Q: Let's take one target and one binder. The target is the bacterial glycine cleavage system H protein: MSQTRFTEDHEWIKTEGDGPATVGITPYAAEQLGDVVFVELPEVGKSFKKGDEIAVVESVKAASEIYAPVSGKVVEVNGALEDAPGKVNEDAHGAGWFFKLEVADASELDALMDEAAYQKHVD
The starting binder is a nanobody: DVQLVESGGGLVQAGGSLRLSCAASGFTFSDTSMYWGRQAPGKGREWVSGIFASTGSPAYASSVKGRFTISRDNAKNTLYLQMNNLKPEDTALYYCVKRLSTGGRFPQPIDAFYYWGQGTQVTVSS

The two are predicted to dock like this:
């Protein structure tokens, strides 16, 4: 079963059954940044706690820390963003994904916003 | 009192090597992501390389990948950039750059996200 949850800091996390969860930033966040030129991704194999700084996204005019939406271990990063960071703007939920986590505590997902709640947060 | 003091720049012939150092003080170095930036004459500032505080993971601009190596020594509070196979287009003022902790307000102006040192000049002759 696929499910997407959101943080107040504009991260999305998508779970697909028992496999690793995929994380990125929302189209709203990408729009607010403008054209993304750089993404600093975490090291594969490293564990993070919910709320830890785990990545950085940078545009020509702006930047932001990216925080771990849940506790977990990084199992994959999107290497395509090194050469094509604009994928974040073009396809924020798809090709613009940042990294995948092996989720340490699935209950932390329940505290995150669903899409409807997130839409109210950004309105 | 944040201080970033770059050294190791100089004049070198194309194909040569230099190693830049950045002595850092006034903050917890091991907890801070660090970067090298540069500014060529008549051009804007350019990101060159970065290294995450917690992971030690390096990243490189495509123009320097395979030629430059970033590293850090947390015991000495020192950031390094090994530059090999230097080209005339690498001529620039090279800056040690510290990421500022912003507390997460999204998004931050790029000028508020980084603290830049004074720079060390690298000149590559043909």
Where does the nanobody sit, and how far can we trust the picture?

A: It covers a patch rich in acids (Glu40, Glu53, Glu58, Glu65, Glu82) with greasy spots between them, such as Phe38, Val56 and Ala62. CDR2 and Tyr35 of CDR1 cover one side; the long CDR3 covers the other, with Phe106 reaching His10, Ala29, Gln32, Leu33 and Ser64. Binder numbers simply count along the chain. Every structure and outcome here is a structure model's prediction, and no experiment has tested any of them.

Q: Start in CDR3, with F106L and P107L together. Phe106 fills the pocket just described, and Pro107 rests on Gln32 and Ala62 of the target. Would ordering this pair give me a better binder than I have now?

A: No, a worse binder is predicted, so the start remains the best design so far. The model doesn't settle on a clear pose, so there are no new contacts to read. Leucine is smaller than phenylalanine and has no ring, which may leave the pocket underfilled.

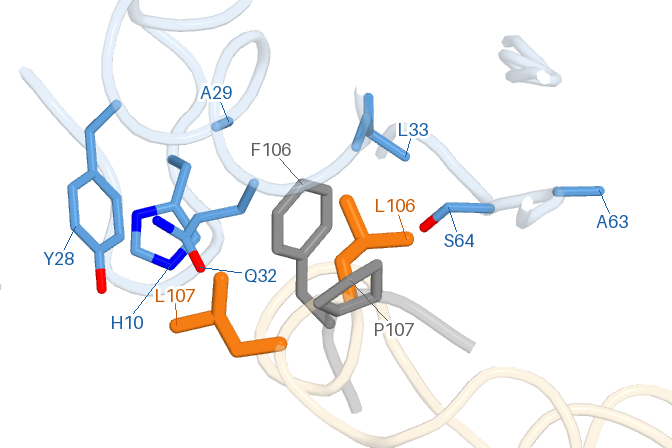
F106L and P107L in close-up, old side chains gray and new ones orange, with target residues including His10, Gln32 and Leu33 in blue. These views use one predicted model apiece and draw its polar contacts as dashes; some don't hold up in repeat predictions, and the text doesn't count them.

Q: Quick sanity check on F106V with Y114S, again on the start: gain, loss or wash? Tyr114, also in CDR3, lies against the target's Glu58.

A: Loss, by prediction, and the start is kept. Again the pose is too uncertain to show what Val106 or Ser114 touches. Both new side chains are much smaller and lack a ring, so lost contact area is a plausible cause, but the two changes can't be separated.

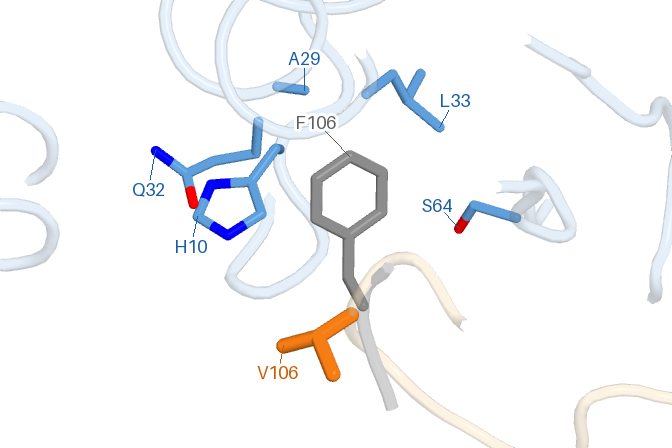
F106V in close-up, with target residues His10, Ala29, Gln32, Leu33 and Ser64.

Q: Do R99T and P107V make the starting design a weaker binder of the target? Arg99, in CDR3, forms a salt bridge with Glu53, and Pro107 touches Gln32 and Ala62.

A: Yes, weaker, according to the model, so the start still stands. No reliable pose comes out here either. Threonine carries no charge, so it can't replace arginine's salt bridge to an acid; that may be part of the loss, alongside whatever P107V does.

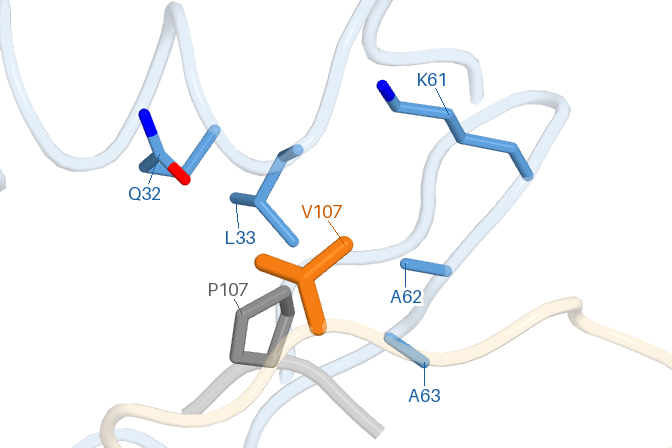
P107V in close-up, with target residues including Gln32, Lys61 and Ala62.

Q: Answer with up, down or flat: how does the start fare with F52Y and Q108V? Phe52, in CDR2, lies against Glu40, Ile54, Ala55 and Val56. Gln108, in CDR3, pairs backbone to backbone with Ala63.

A: Up, in the prediction, and this becomes the best design so far. The nanobody shifts on the target. Tyr52 now meets Phe38, Val39 and Glu82 and hydrogen-bonds to the backbone of Val39, while Val108 keeps its backbone pairing. Ser33 and Tyr35 in CDR1 gain contact with Phe38, and Ser33 also hydrogen-bonds to Glu40; Pro107 loses its contacts. Tyrosine's hydroxyl offers a polar contact that phenylalanine can't, which may help, though the changes came together.

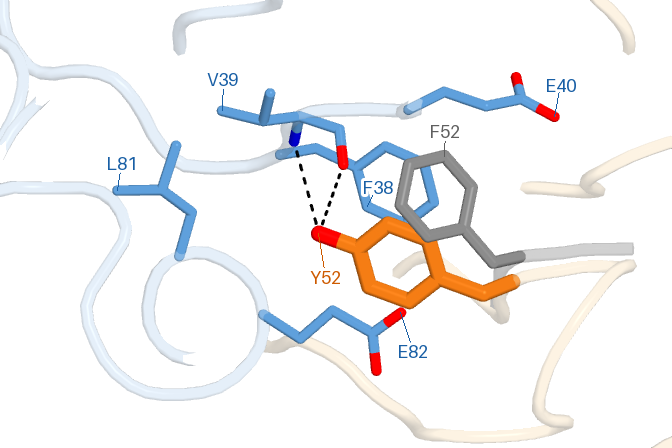
F52Y in close-up, the old binder laid onto the new pose, with target residues including Phe38, Val39 and Glu82.

Q: On that design, does Y35R with T102V gain or lose affinity for the target? Tyr35 now touches Phe38 and Glu58, with a hydrogen bond to Glu58. Thr102, in CDR3, hydrogen-bonds to Glu65 through both its backbone and its side chain.

A: It gains affinity, and by a large margin in the prediction, so it becomes the best design so far. Arg35 stays against Phe38 and forms salt bridges with both Glu40 and Glu58. Val102 keeps only the backbone hydrogen bond. A positive charge between two acids is the likelier source of the gain, but no design tests it alone.

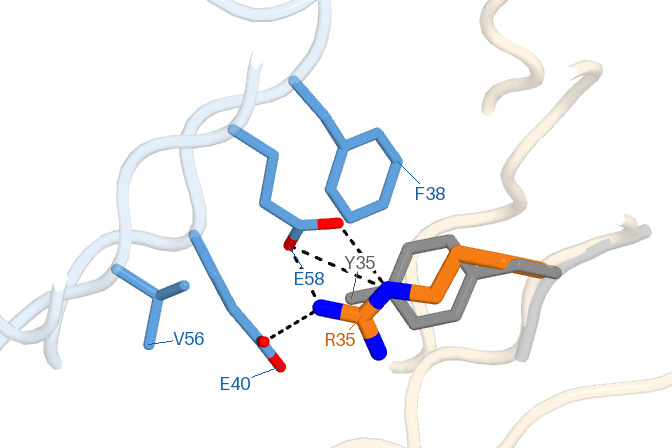
Y35R in close-up, with target residues Phe38, Glu40, Val56 and Glu58.

Q: If it isn't too much trouble, could you tell me whether I51R and F113Y are likely to hurt the interaction? Ile51, in CDR2, only grazes Phe38. Phe113, in CDR3, lies against Val56, Glu58, Ala63, Ser64 and Glu65.

A: Yes, they likely hurt it, and badly, so the best design so far is unchanged. Arg51 still only grazes Phe38. Tyr113 keeps Val56, Ala63 and Glu65 but loses Glu58 and Ser64, and Thr55 in CDR2 loses its contacts with Glu82. Tyrosine's extra hydroxyl may sit poorly in a spot that suits a plain ring.

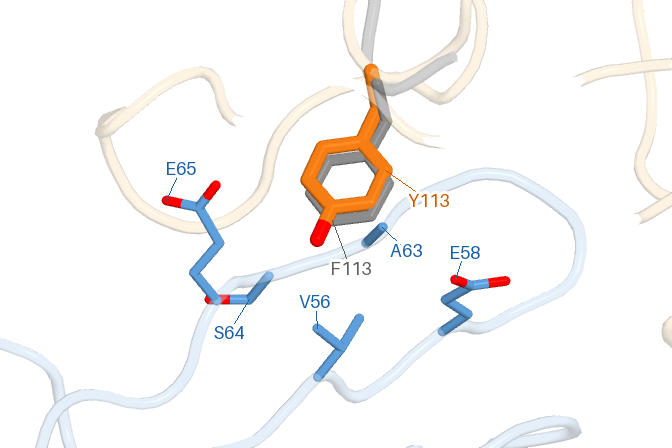
F113Y in close-up, with target residues Val56, Glu58, Ala63, Ser64 and Glu65.

Q: Would ordering G50A with F106L give me a better binder than I have now? Gly50, in CDR2, just brushes Phe38, and Phe106 still fills its pocket.

A: No, a far worse binder is predicted, and nothing is carried forward. Ala50 gains contact with Phe38, but Arg35 loses its own contact there. Leu106 keeps only His10, although neighboring Pro107 picks up Gln32 and Leu33. The smaller, ringless side chain probably fills the pocket less well.

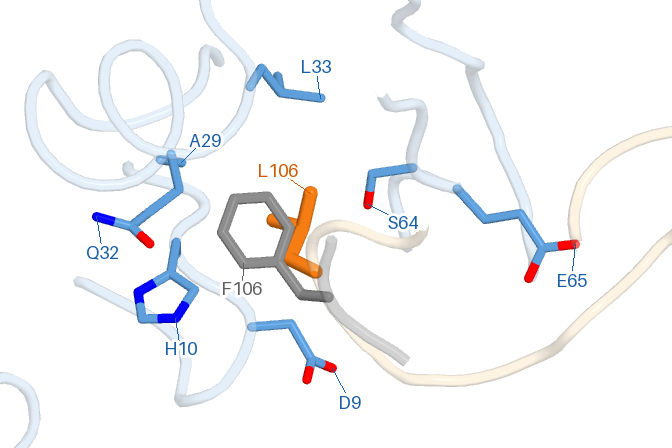
F106L in close-up, with target residues including His10, Ala29, Gln32 and Leu33.

Q: R35S and F106Q next: gain, loss or wash? Arg35 holds Glu40 and Glu58 by salt bridges, and Phe106 is in its usual pocket.

A: Loss, and a large one in the prediction, so the best design so far stays. Ser35 merely grazes Glu58, and Gln106 merely grazes Ser64. One change removes a positive charge facing two acids and the other puts a polar chain where a ring was; either could be costly.

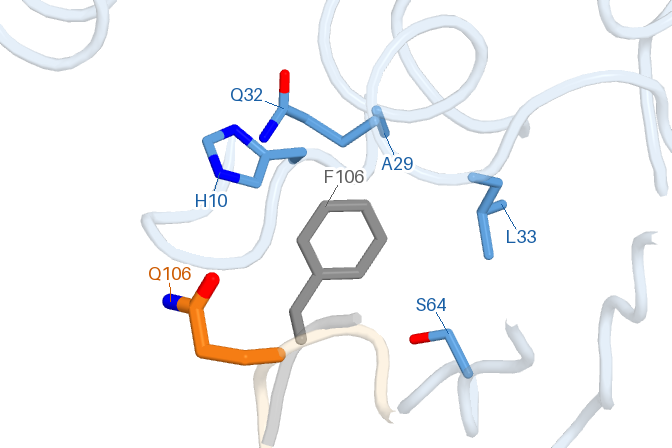
F106Q in close-up, with target residues His10, Ala29, Gln32, Leu33 and Ser64.

Q: Does T55K with F106L make this a weaker binder? Thr55 touches Glu82 and hydrogen-bonds to it, so a lysine there would face an acid.

A: Yes, weaker, the model predicts, and the design is set aside. Lys55 hardly meets Glu82 despite the opposite charges, and the contacts don't say why. Leu106 keeps only slight contact with His10 and Ser64, again perhaps because it is smaller than phenylalanine.

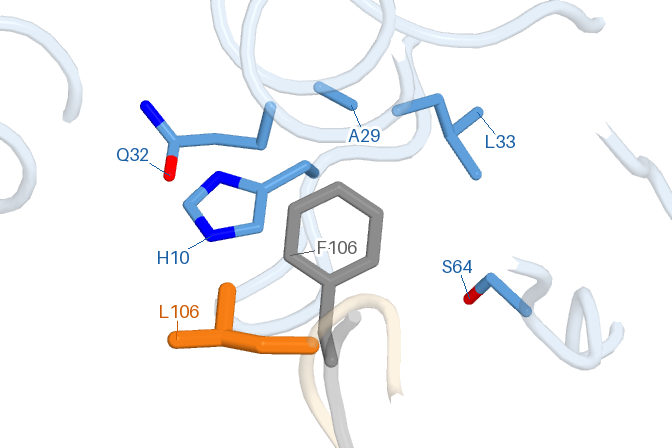
F106L in close-up, with target residues His10, Ala29, Gln32, Leu33 and Ser64.

Q: Up, down or flat: A59V with G104T? Ala59, in CDR2, sits against Phe38, and Gly104, in CDR3, hydrogen-bonds to Tyr67 through its backbone.

A: Down, and far down by prediction, so neither change is kept. Yet Val59 still meets Phe38 and Thr104 keeps its backbone hydrogen bond. Thr55 loses its packing against Glu82, which seems too little to account for the drop. Added bulk at both positions is a possible cause, no more.

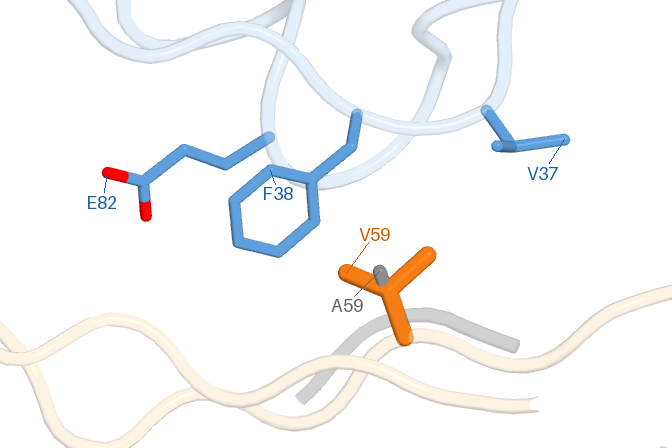
A59V in close-up, with target residues Val37, Phe38 and Glu82.

Q: Does the best design so far gain or lose affinity with S33A and Y52R? Ser33 touches Phe38 and hydrogen-bonds to Glu40. Tyr52 meets Phe38, Val39 and Glu82 and hydrogen-bonds to the backbone of Val39.

A: It loses affinity in the prediction, and the earlier design is retained. Ala33 touches Phe38 and Glu40 but can't make the side-chain hydrogen bond. Arg52 keeps Phe38, Glu82 and the bond to Val39's backbone, but not its packing on Val39. The lost hydrogen bond at position 33 may contribute.

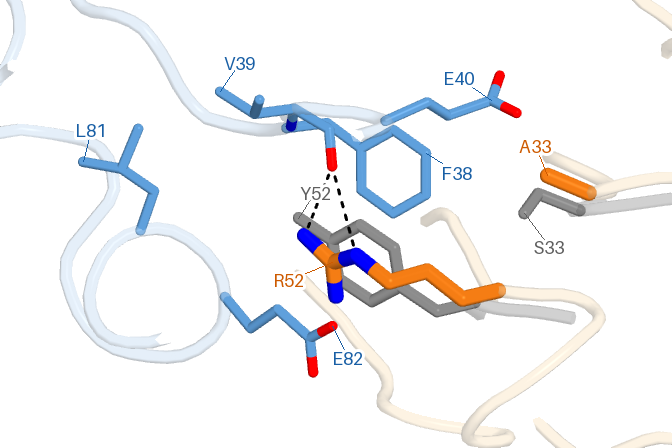
S33A and Y52R in close-up, with target residues including Phe38, Val39, Glu40 and Glu82.

Q: Is S33L with S101I likely to hurt the interaction? Ser33 has the same two partners, while Ser101, in CDR3, only skims Glu53 and Glu65.

A: Yes, it likely hurts it, and severely, so the best design so far holds. Leu33 lies against Glu40 but loses the hydrogen bond and Phe38. Ile101 skims the same two acids as before. A greasy side chain is a poor partner for a charged glutamate, which may explain part of the loss.

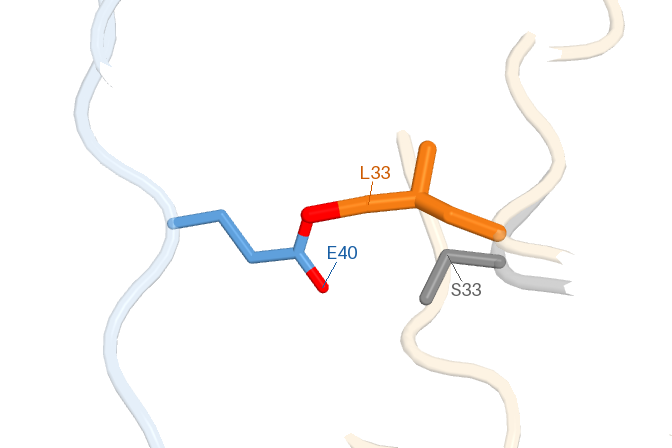
S33L in close-up, the old binder laid onto the new pose, with target residue Glu40.

Q: Would Y52L with R99G be a better binder to order? Tyr52 has its contacts with Phe38, Val39 and Glu82, and Arg99 now bridges both Glu53 and Glu65 while touching Val56.

A: No, a much worse one is predicted, and it isn't carried forward. Leu52 reaches Phe38 and Glu40 but has no hydrogen bond to Val39, and Gly99 has no steady contact with the target. Glycine has no side chain to offer the two acids, a likely cost, though Y52L may add its own.

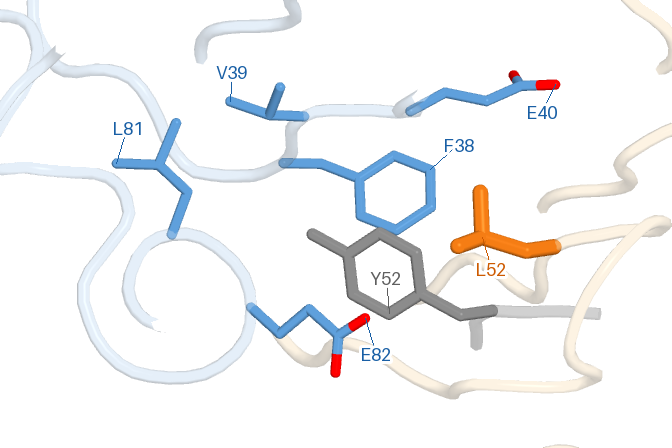
Y52L in close-up, with target residues including Phe38, Val39, Glu40 and Glu82.

Q: Gain, loss or wash for R99K with I110T? Arg99 has those same contacts. Ile110, in CDR3, lies against Val60, Lys61 and Ala62 and pairs backbone to backbone with Lys61.

A: Wash, as predicted, so the best design so far doesn't change. Lys99 keeps both salt bridges and Val56. Thr110 keeps the backbone pairing, and its side chain hydrogen-bonds to the backbone of Val60, Lys61 and Ala62 in place of much of the greasy contact. Keeping the positive charge at 99 probably matters most there.

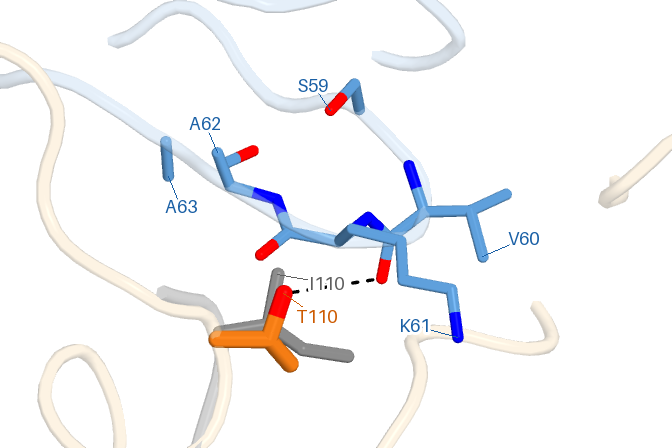
I110T in close-up, with target residues including Val60, Lys61 and Ala62.

Q: Does Y52R with F113D weaken the binder? Tyr52 and Phe113 both have broad contacts, the latter with Val56, Glu58, Ala63, Ser64 and Glu65.

A: Yes, much weaker in the prediction, and the design is dropped. Arg52 keeps Phe38, Glu82 and the bond to Val39's backbone. Asp113 loses the broad contact and sits close to Glu65, where two negative charges should repel. Val102 also loses its backbone hydrogen bond to Glu65.

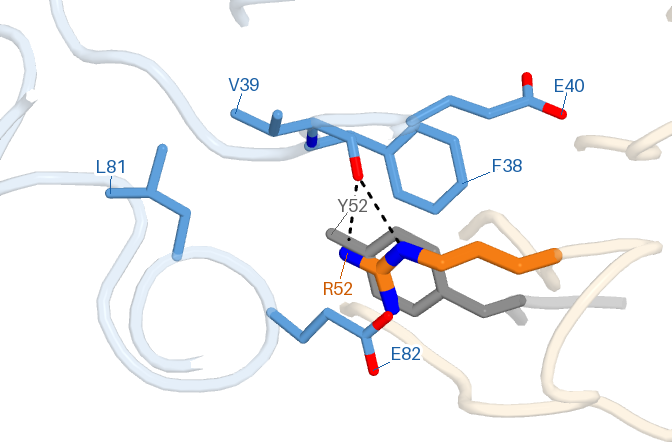
Y52R in close-up, with target residues including Phe38, Val39, Glu40 and Glu82.

Q: Up, down or flat for R35Y with G50V? This returns position 35 to the starting tyrosine, giving up the arginine that bridges Glu40 and Glu58.

A: Down, by a wide margin in the prediction, so the best design so far stands. The pose shifts. Tyr35 touches and hydrogen-bonds to Glu40 but no longer reaches Glu58, Val50 only grazes Glu40, and Ser33 loses both its partners. Losing the positive charge is a likely factor, though G50V may also contribute.

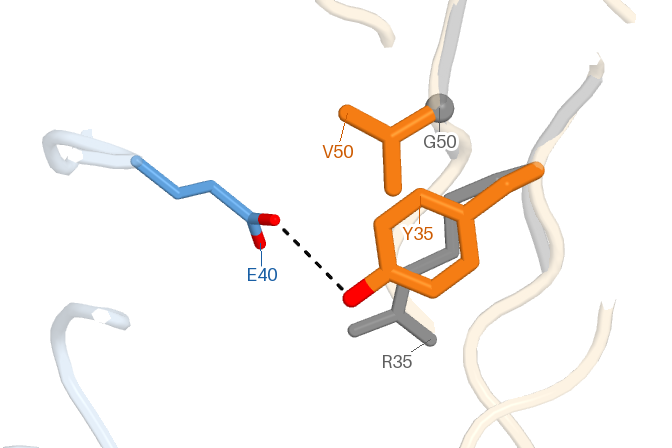
R35Y and G50V in close-up, the old binder laid onto the new pose, with target residue Glu40.

Q: So which design finishes as the best?

A: The one carrying F52Y, Q108V, Y35R and T102V, predicted to bind far better than the start. Its sequence: DVQLVESGGGLVQAGGSLRLSCAASGFTFSDTSMRWGRQAPGKGREWVSGIYASTGSPAYASSVKGRFTISRDNAKNTLYLQMNNLKPEDTALYYCVKRLSVGGRFPVPIDAFYYWGQGTQVTVSS

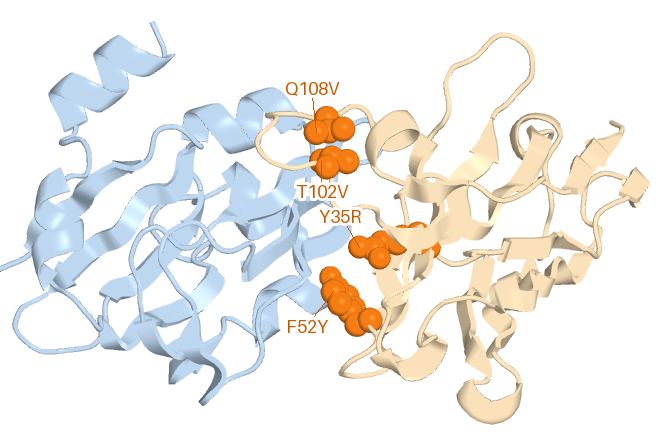
The whole final complex, target pale blue and binder pale orange, with the side chains that differ from the start as orange spheres.

Q: What does this target want from a binder?

A: The predictions favor positive charge facing its acids: arginine at 35, between Glu40 and Glu58, and arginine or lysine at 99, near Glu53 and Glu65. Charge alone isn't enough, as lysine at 55 shows. They favor aromatic rings too: phenylalanine at 106 and 113, and tyrosine at 52. Position 33 seems to want a small polar side chain that can hydrogen-bond to Glu40, while 110 appears to accept either isoleucine or threonine.

What to avoid is smaller or polar replacements at 106, a negative charge at 113, and the loss of positive charge at 35 or 99. Extra bulk at 50, 59 or 104 looks risky, but the evidence is thinner. Every design here pairs two changes, so these are patterns across pairs, not proof for any single residue.